User: An arginine juts from a loop of my target, a winged helix-turn-helix domain-containing protein from Eubacteriales. How does this 90-residue minibinder meet it?

Target sequence: MSQCEKIIRYMKDFGSITTMQAFDDLDITRLSARIYDLKALGYKIKTETVKRRNRYGEKKVYFKYSLEETA

Starting binder: MKLSEKEIKEIAKKLVEILREIVYYSENDPEKVKEKIKEAIVLEDILEKQESFVTSSKGLLLLDLVDNAKTGMFDNLKLMVEAYKEYLNQ

The predicted pose of the binder on its target:
């Protein structure tokens, strides 16, 4: 199963995929390059930037990707 | 070759500044963008060899930002580069 196929399955199964989830769960280190490939294949993918602080006030930032709904 | 934490951070900071230049030139200077992407790749190659950095959240995201520049997804880069700079420096 290709990296792009794994990412599609992940987004379908769990709603979205983040930079760290791709690494931790799929062993994918270049998620944005695979997202570019998926867009070139015709997938509609929403990109969000997540900026939050943990309980200790430390900033966390990452990309979050999801399939856009088609009606 | 293994670099110190301080050396890795300085290279990452330089790469962030190159990415900010790419954002700046992305709307109207494609030749400058190409030039800056080549400069970014030199620093990326150095950082990719630093296993502790490239398996960290800071490292993974920085390499993703370089990929956004390489593939022309400049809007993503615009949205994240300033927040990443703050994240790197904390």
């Amino acid at each position: 199963m290709s990296q792009c196929e794994k990412i599609i399955r992940y987004m379908k199964d769990f709603g979205s995929i983040t930079t760290m989830q791709a690494f931790d769960d799929l062993d994918i280190t270049r998620l944005s390059a695979r997202i570019y490939d998926l867009k070139a294949l015709g997938y509609k993918i929403k990109t969000e930037t997540v900026k939050r602080r943990n309980r200790y006030g430390e900033k966390k930032v990452y990309f979050k990707y999801s399939l856009e709904e088609t009606a | 070759m293994k670099l110190s934490e301080k050396e890795i951070k300085e290279i990452a900071k330089k790469l962030v500044e190159i990415l900010r230049e790419i954002v700046y030139y992305s709307e109207n200077d494609p030749e400058k963008v190409k030039e800056k992407i080549k400069e970014a790749i030199v620093l990326e190659d150095i950082l990719e060899k630093q296993e502790s950095f490239v398996t960290s959240s800071k490292g993974l995201l920085l390499l993703d930002l370089v990929d956004n520049a390489k593939t022309g997804m400049f809007d993503n880069l615009k949205l994240m580069v300033e927040a990443y700079k703050e994240y790197l420096n904390q």

Reply: That arginine, R30, forms salt bridges with binder E44, E48 and D67. The binder's fourth helix lies across target M20, F23 and S32, while its fifth covers the strands bearing target T49, V61 and F63. All structures and binding effects here are computed predictions rather than measurements.

User: Round 1 makes the binder substitutions S57N+D64N. S57 touches target M20, and D64 hydrogen-bonds to target L31 and S32. What happens?

Reply: The pair is predicted to be advantageous and becomes the running best. N57 adds contact with target K60 and a hydrogen bond to the V61 backbone. N64 keeps the aspartate's bonds and adds the target T29 backbone. Asparagine both donates and accepts hydrogen bonds, which probably suits exposed backbone, though neither substitution can be credited alone.

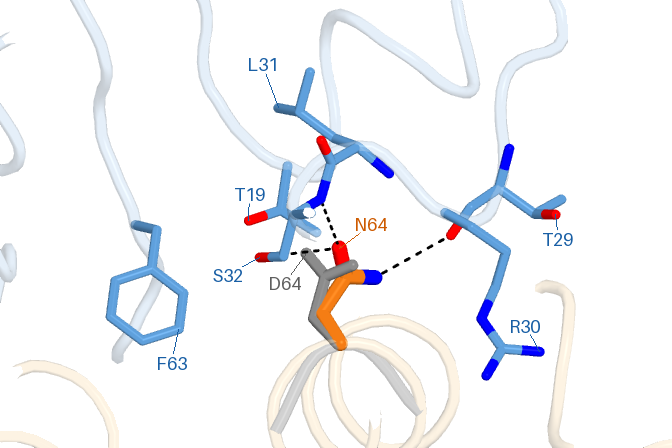
D64N beside target T29, L31 and S32, with the old side chain gray, the new orange and target residues blue. The close-ups each come from a single predicted structure, whose polar contacts are dashed; the text follows the consensus of the predictions, so the two can differ.

User: Round 2 tries L65Y+M80N. Both original residues touch target F63, and M80 also covers T49, V61 and Y62.

Reply: This is predicted to be severely damaging. No reliable pose emerges, so disrupted greasy packing on the strands is only a guess.

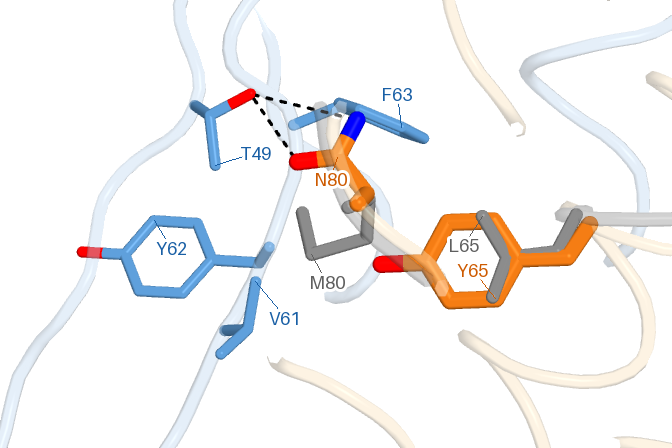
M80N and L65Y near target T49, V61, Y62 and F63.

User: What about L61F in round 3? The leucine rests on target V61, Y62 and F63.

Reply: It is predicted to be damaging. The ring keeps those partners, but binder N57 loses its backbone hydrogen bond, suggesting that extra bulk shifts the helix.

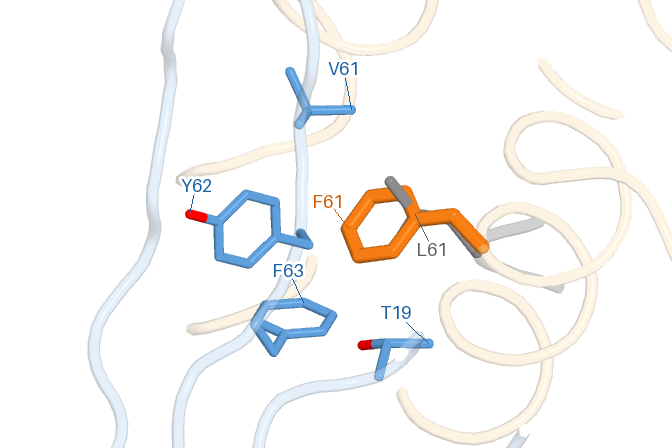
L61F beside target V61, Y62 and F63.

User: Round 4 is N68Q+Y87K. N68 hydrogen-bonds to target S32, and Y87 lies along target K59, K60 and V61.

Reply: Together they are predicted to be highly damaging, leaving no dependable model of the complex. A lysine facing target lysines could be repelled, but its share is unknown.

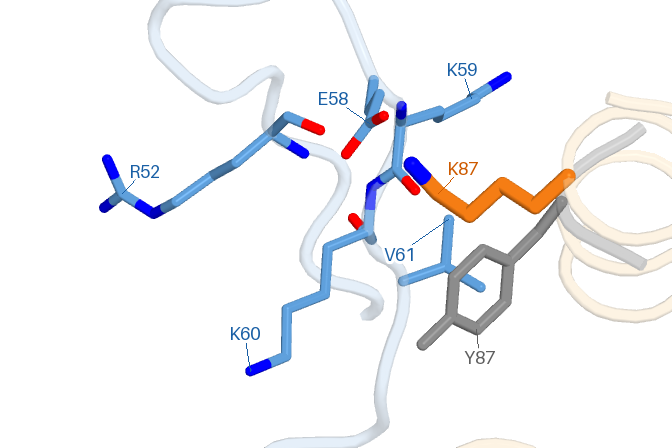
Y87K laid onto the earlier design's pose, near target K59, K60 and V61.

User: Round 5 brings L61W+L79P. L61 sits on target V61 through F63, while L79 grazes target T49 and K51.

Reply: The combination is predicted to be severely damaging. The binder cannot be placed with confidence; tryptophan may crowd the interface, and proline may break the fifth helix.

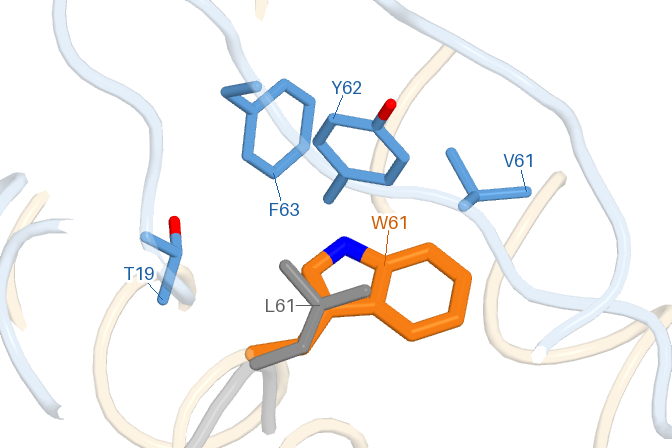
L61W near target V61, Y62 and F63.

User: And round 6, L63M+Q90L? L63 touches target R30, and Q90 contacts target E58 and hydrogen-bonds to the K59 backbone.

Reply: These substitutions are predicted to be damaging. Contact with target R30 and K59 persists, but binder positions 90 and 57 both lose their bonds to target backbone, a plausible cost.

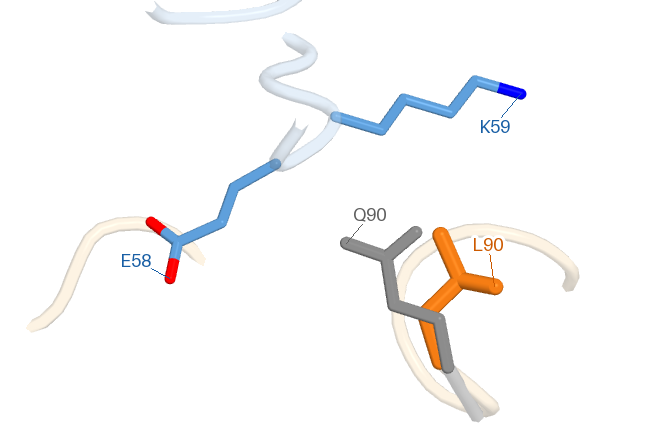
Q90L beside target E58 and K59.

User: Round 7 tests N57D+Q90N. The original amides bond to the backbone of target V61 and K59, respectively.

Reply: That change is predicted to be damaging. D57 trades its backbone bond for a salt bridge with target K60, the shorter N90 scarcely reaches target K59, and binder N68 loses its bond to target S32. The added charge pairing apparently cannot compensate.

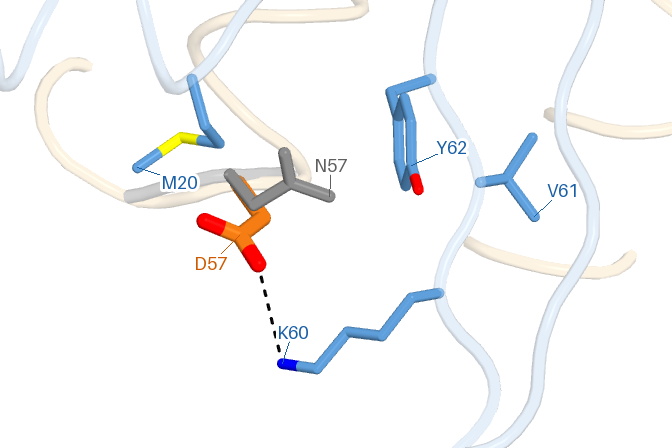
N57D among target M20, K60 and V61.

User: In round 8, L60V+Y87D replaces the leucine on target M20, F23 and T29 and the tyrosine along target K59 through V61.

Reply: The effect is predicted to be strongly damaging. V60 no longer reaches target T29, D87 only brushes the target lysines, and binder N57 and Q90 lose their backbone bonds. The smaller side chains probably leave too much surface uncovered.

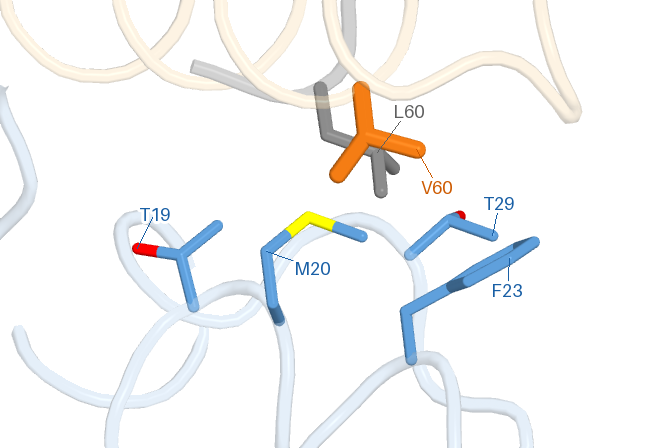
L60V near target M20, F23 and T29.

User: Round 9 uses L60F+L61Y, at the leucines facing target M20, F23 and T29 and target V61 through F63.

Reply: This pair is also predicted to be strongly damaging. Both rings reach target T19, but Y61 leaves target V61 and F63, and binder T55, N57 and L63 lose interactions. The rings seem to force a different seating.

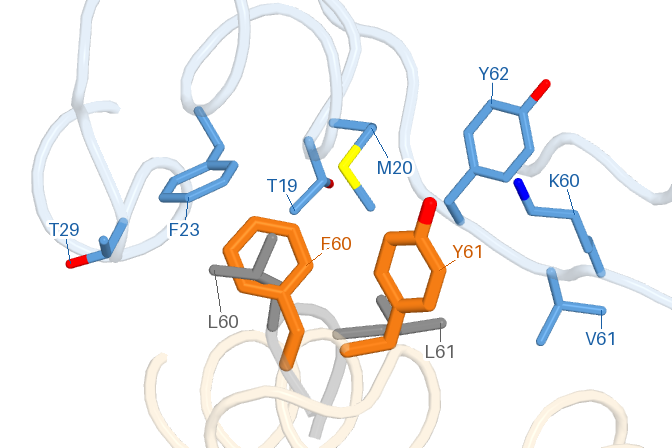
L60F and L61Y with target T19, M20, F23 and Y62.

User: How does round 10, N64H+E86V, fare? N64 bonds to target T29, L31 and S32, and E86 pairs with target K59.

Reply: It is predicted to be severely damaging, with no trustworthy pose to inspect. Histidine may fit the backbone site poorly, and valine cannot form a salt bridge.

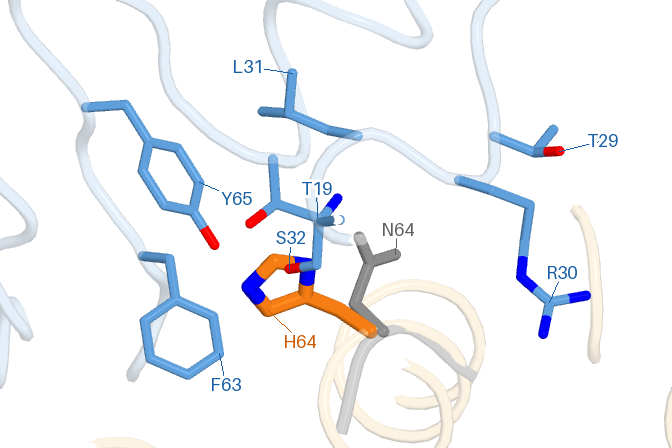
N64H laid onto the earlier design's pose, near target T29, L31 and S32.

User: Round 11 is N76D. The asparagine lies against target T47 and F63.

Reply: This substitution is predicted to be advantageous, and it joins S57N+D64N in the running best. D76 forms a salt bridge with target K39 and a hydrogen bond to T47, although binder N68 loses its bond to target S32. The likely gain is a complementary charge without added bulk.

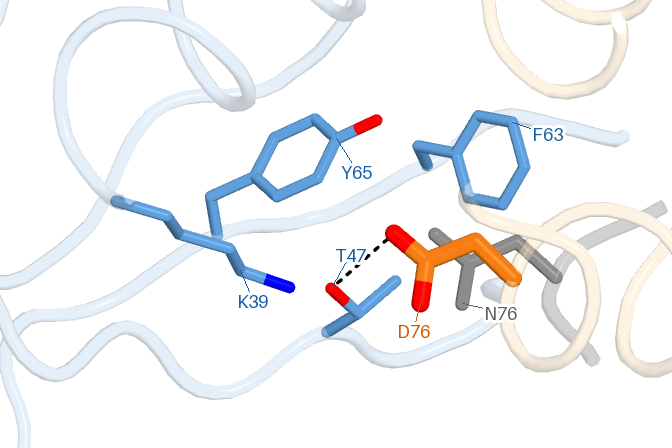
N76D beside target K39, T47 and F63.

User: Round 12 tries N64S, where the asparagine bonds to the backbone of target T29, L31 and S32.

Reply: Serine is predicted to be highly damaging. It has a backbone hydrogen bond with target S32 and touches F63, but the T29 and L31 bonds vanish, and binder M80 loses much of its original packing. Serine is probably too short to span this site.

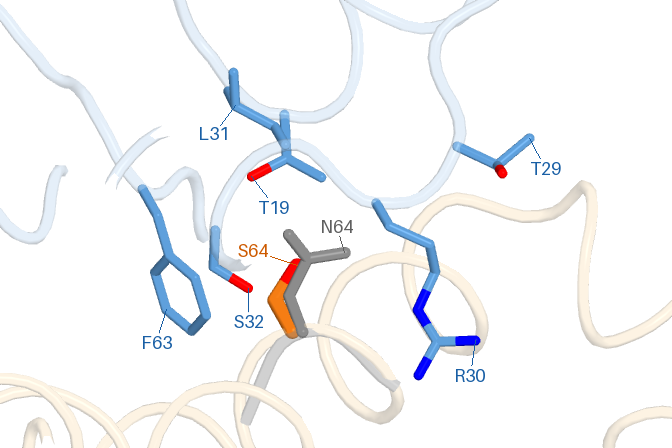
N64S near target T29, L31, S32 and F63.

User: Round 13 combines N68D+M80N. N68 now just skims target S32 and F63, while M80 covers target T49 and V61 through F63.

Reply: They are predicted to be severely damaging. No convincing pose results, so contacts cannot explain why.

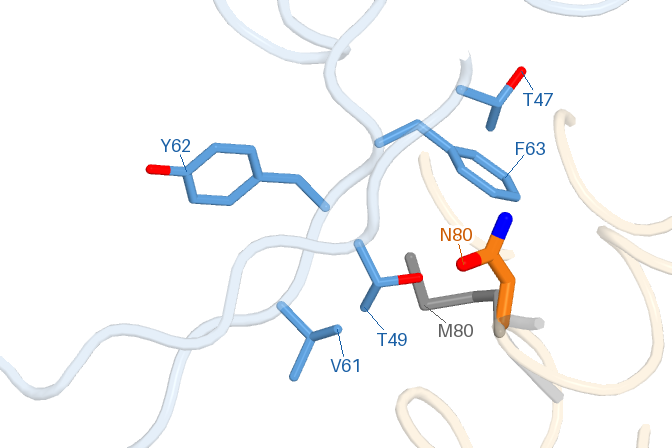
M80N laid onto the earlier design's pose, near target T49, V61 and F63.

User: Round 14 is L15A+M80N. L15, in the first helix, has no steady target contact, and M80 lies on the target strands.

Reply: This variant is predicted to be damaging. N80 hydrogen-bonds to target T49 and still touches F63, but gives up V61 and Y62. Lost packing is a likely cause, though L15A might affect the binder's fold.

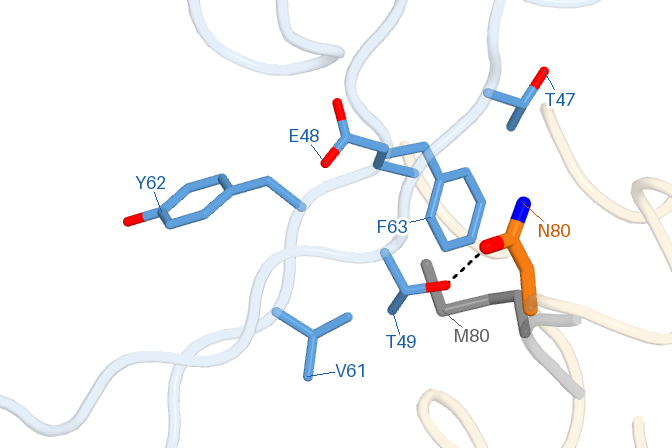
M80N with target T49, V61, Y62 and F63.

User: What of T55L+M80N in round 15? T55 touches target F23, and M80 covers the same strands.

Reply: The pairing is predicted to be strongly damaging. L55 hardly meets target F23, N80 again swaps packing for a bond to target T49, and binder L60 leaves target M20. Both patches may be loosened.

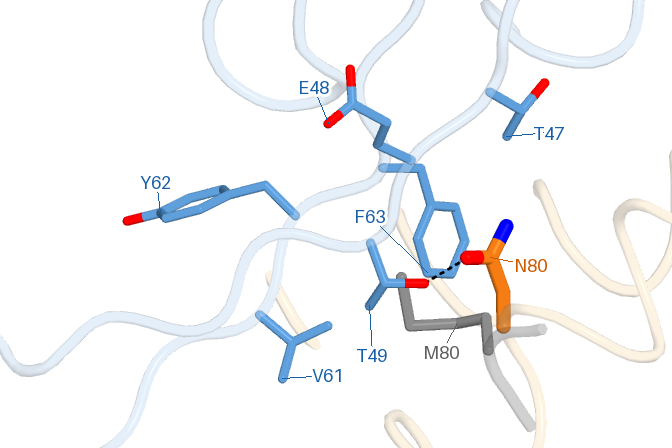
M80N beside target T47, T49 and F63.

User: Round 16 makes T71N+M80N, changing the threonine on target Y36 and that same methionine.

Reply: It is predicted to be highly damaging. N71 still touches target Y36, and N80 again covers less of the strands. The contacts resemble those of round 14 and do not explain the larger penalty.

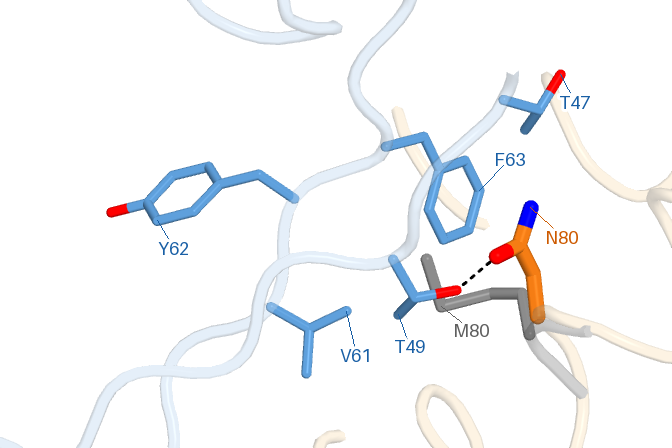
M80N facing target T49, V61 and F63.

User: Round 17 takes T55L alone, at the contact with target F23.

Reply: By itself it is predicted to be damaging. L55 touches target F23, but binder N57, L61 and L63 each lose a contact, perhaps through a shift in seating. The penalty is milder than in round 15, implying that M80N adds harm there.

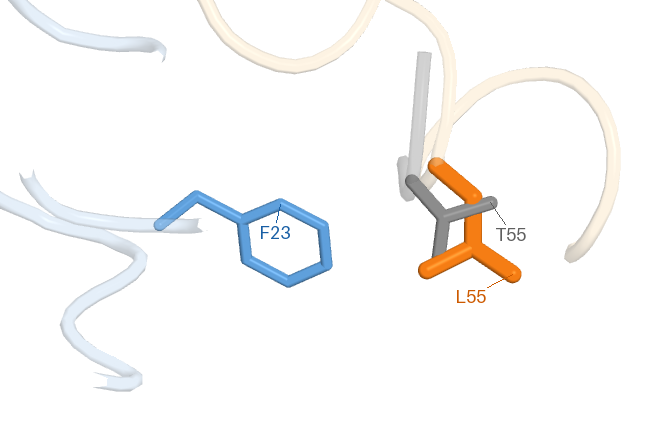
T55L beside target F23.

User: Round 18 is L60I+M80N. L60 spans target M20, F23 and T29, and M80 spans target T49 and V61 through F63.

Reply: These are predicted to be damaging. I60 keeps only target F23, and N80 meets just target T49 and F63. Like valine, isoleucine branches near the backbone and may lack leucine's reach, but its effect is not isolated.

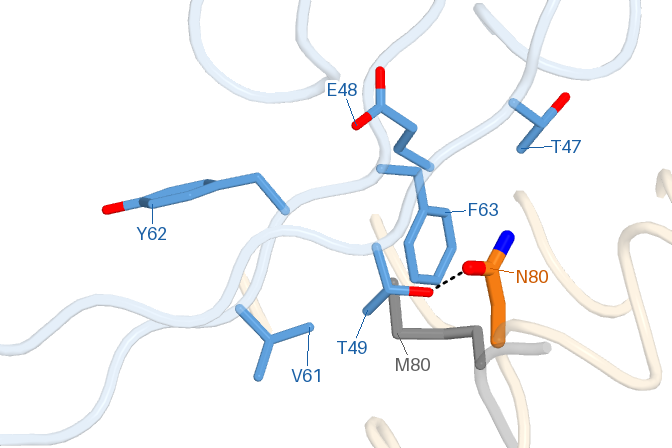
M80N near target T49, Y62 and F63.

User: Which design comes out best, and what does this target want?

Reply: The best carries S57N+D64N+N76D, has a confidently modelled interface and is predicted to bind far better than the start.

Final binder: MKLSEKEIKEIAKKLVEILREIVYYSENDPEKVKEKIKEAIVLEDILEKQESFVTSNKGLLLLNLVDNAKTGMFDDLKLMVEAYKEYLNQ

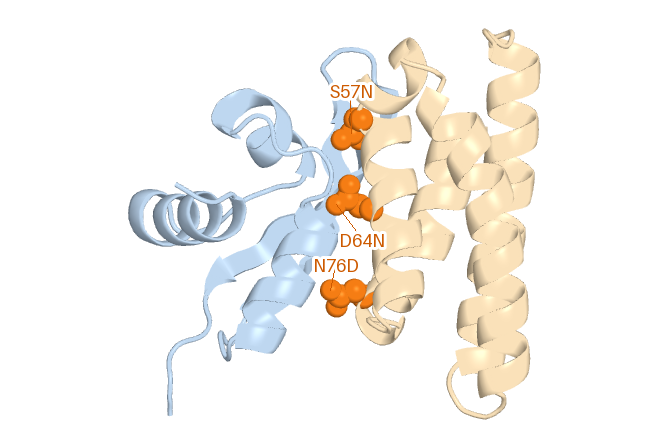
The final complex, with the target pale blue, the binder pale orange and side chains differing from the start as orange spheres.

The predictions favor amides where target backbone is exposed: binder N64 at target T29, L31 and S32, binder N57 at target V61, and probably binder Q90 at target K59. They favor aspartate at binder position 76, facing target K39. The acidic residues around target R30 remain throughout, so their contribution is untested.

For packing, the favored binder keeps T55 and L60 on target F23, with L61, M80 and Y87 along the strands, although the evidence for positions 60, 80 and 87 comes from paired substitutions. In the binder, the predictions argue against aromatic rings at 61, leucine at 55, serine at 64, and short polar replacements for the broad packing of M80 and Y87.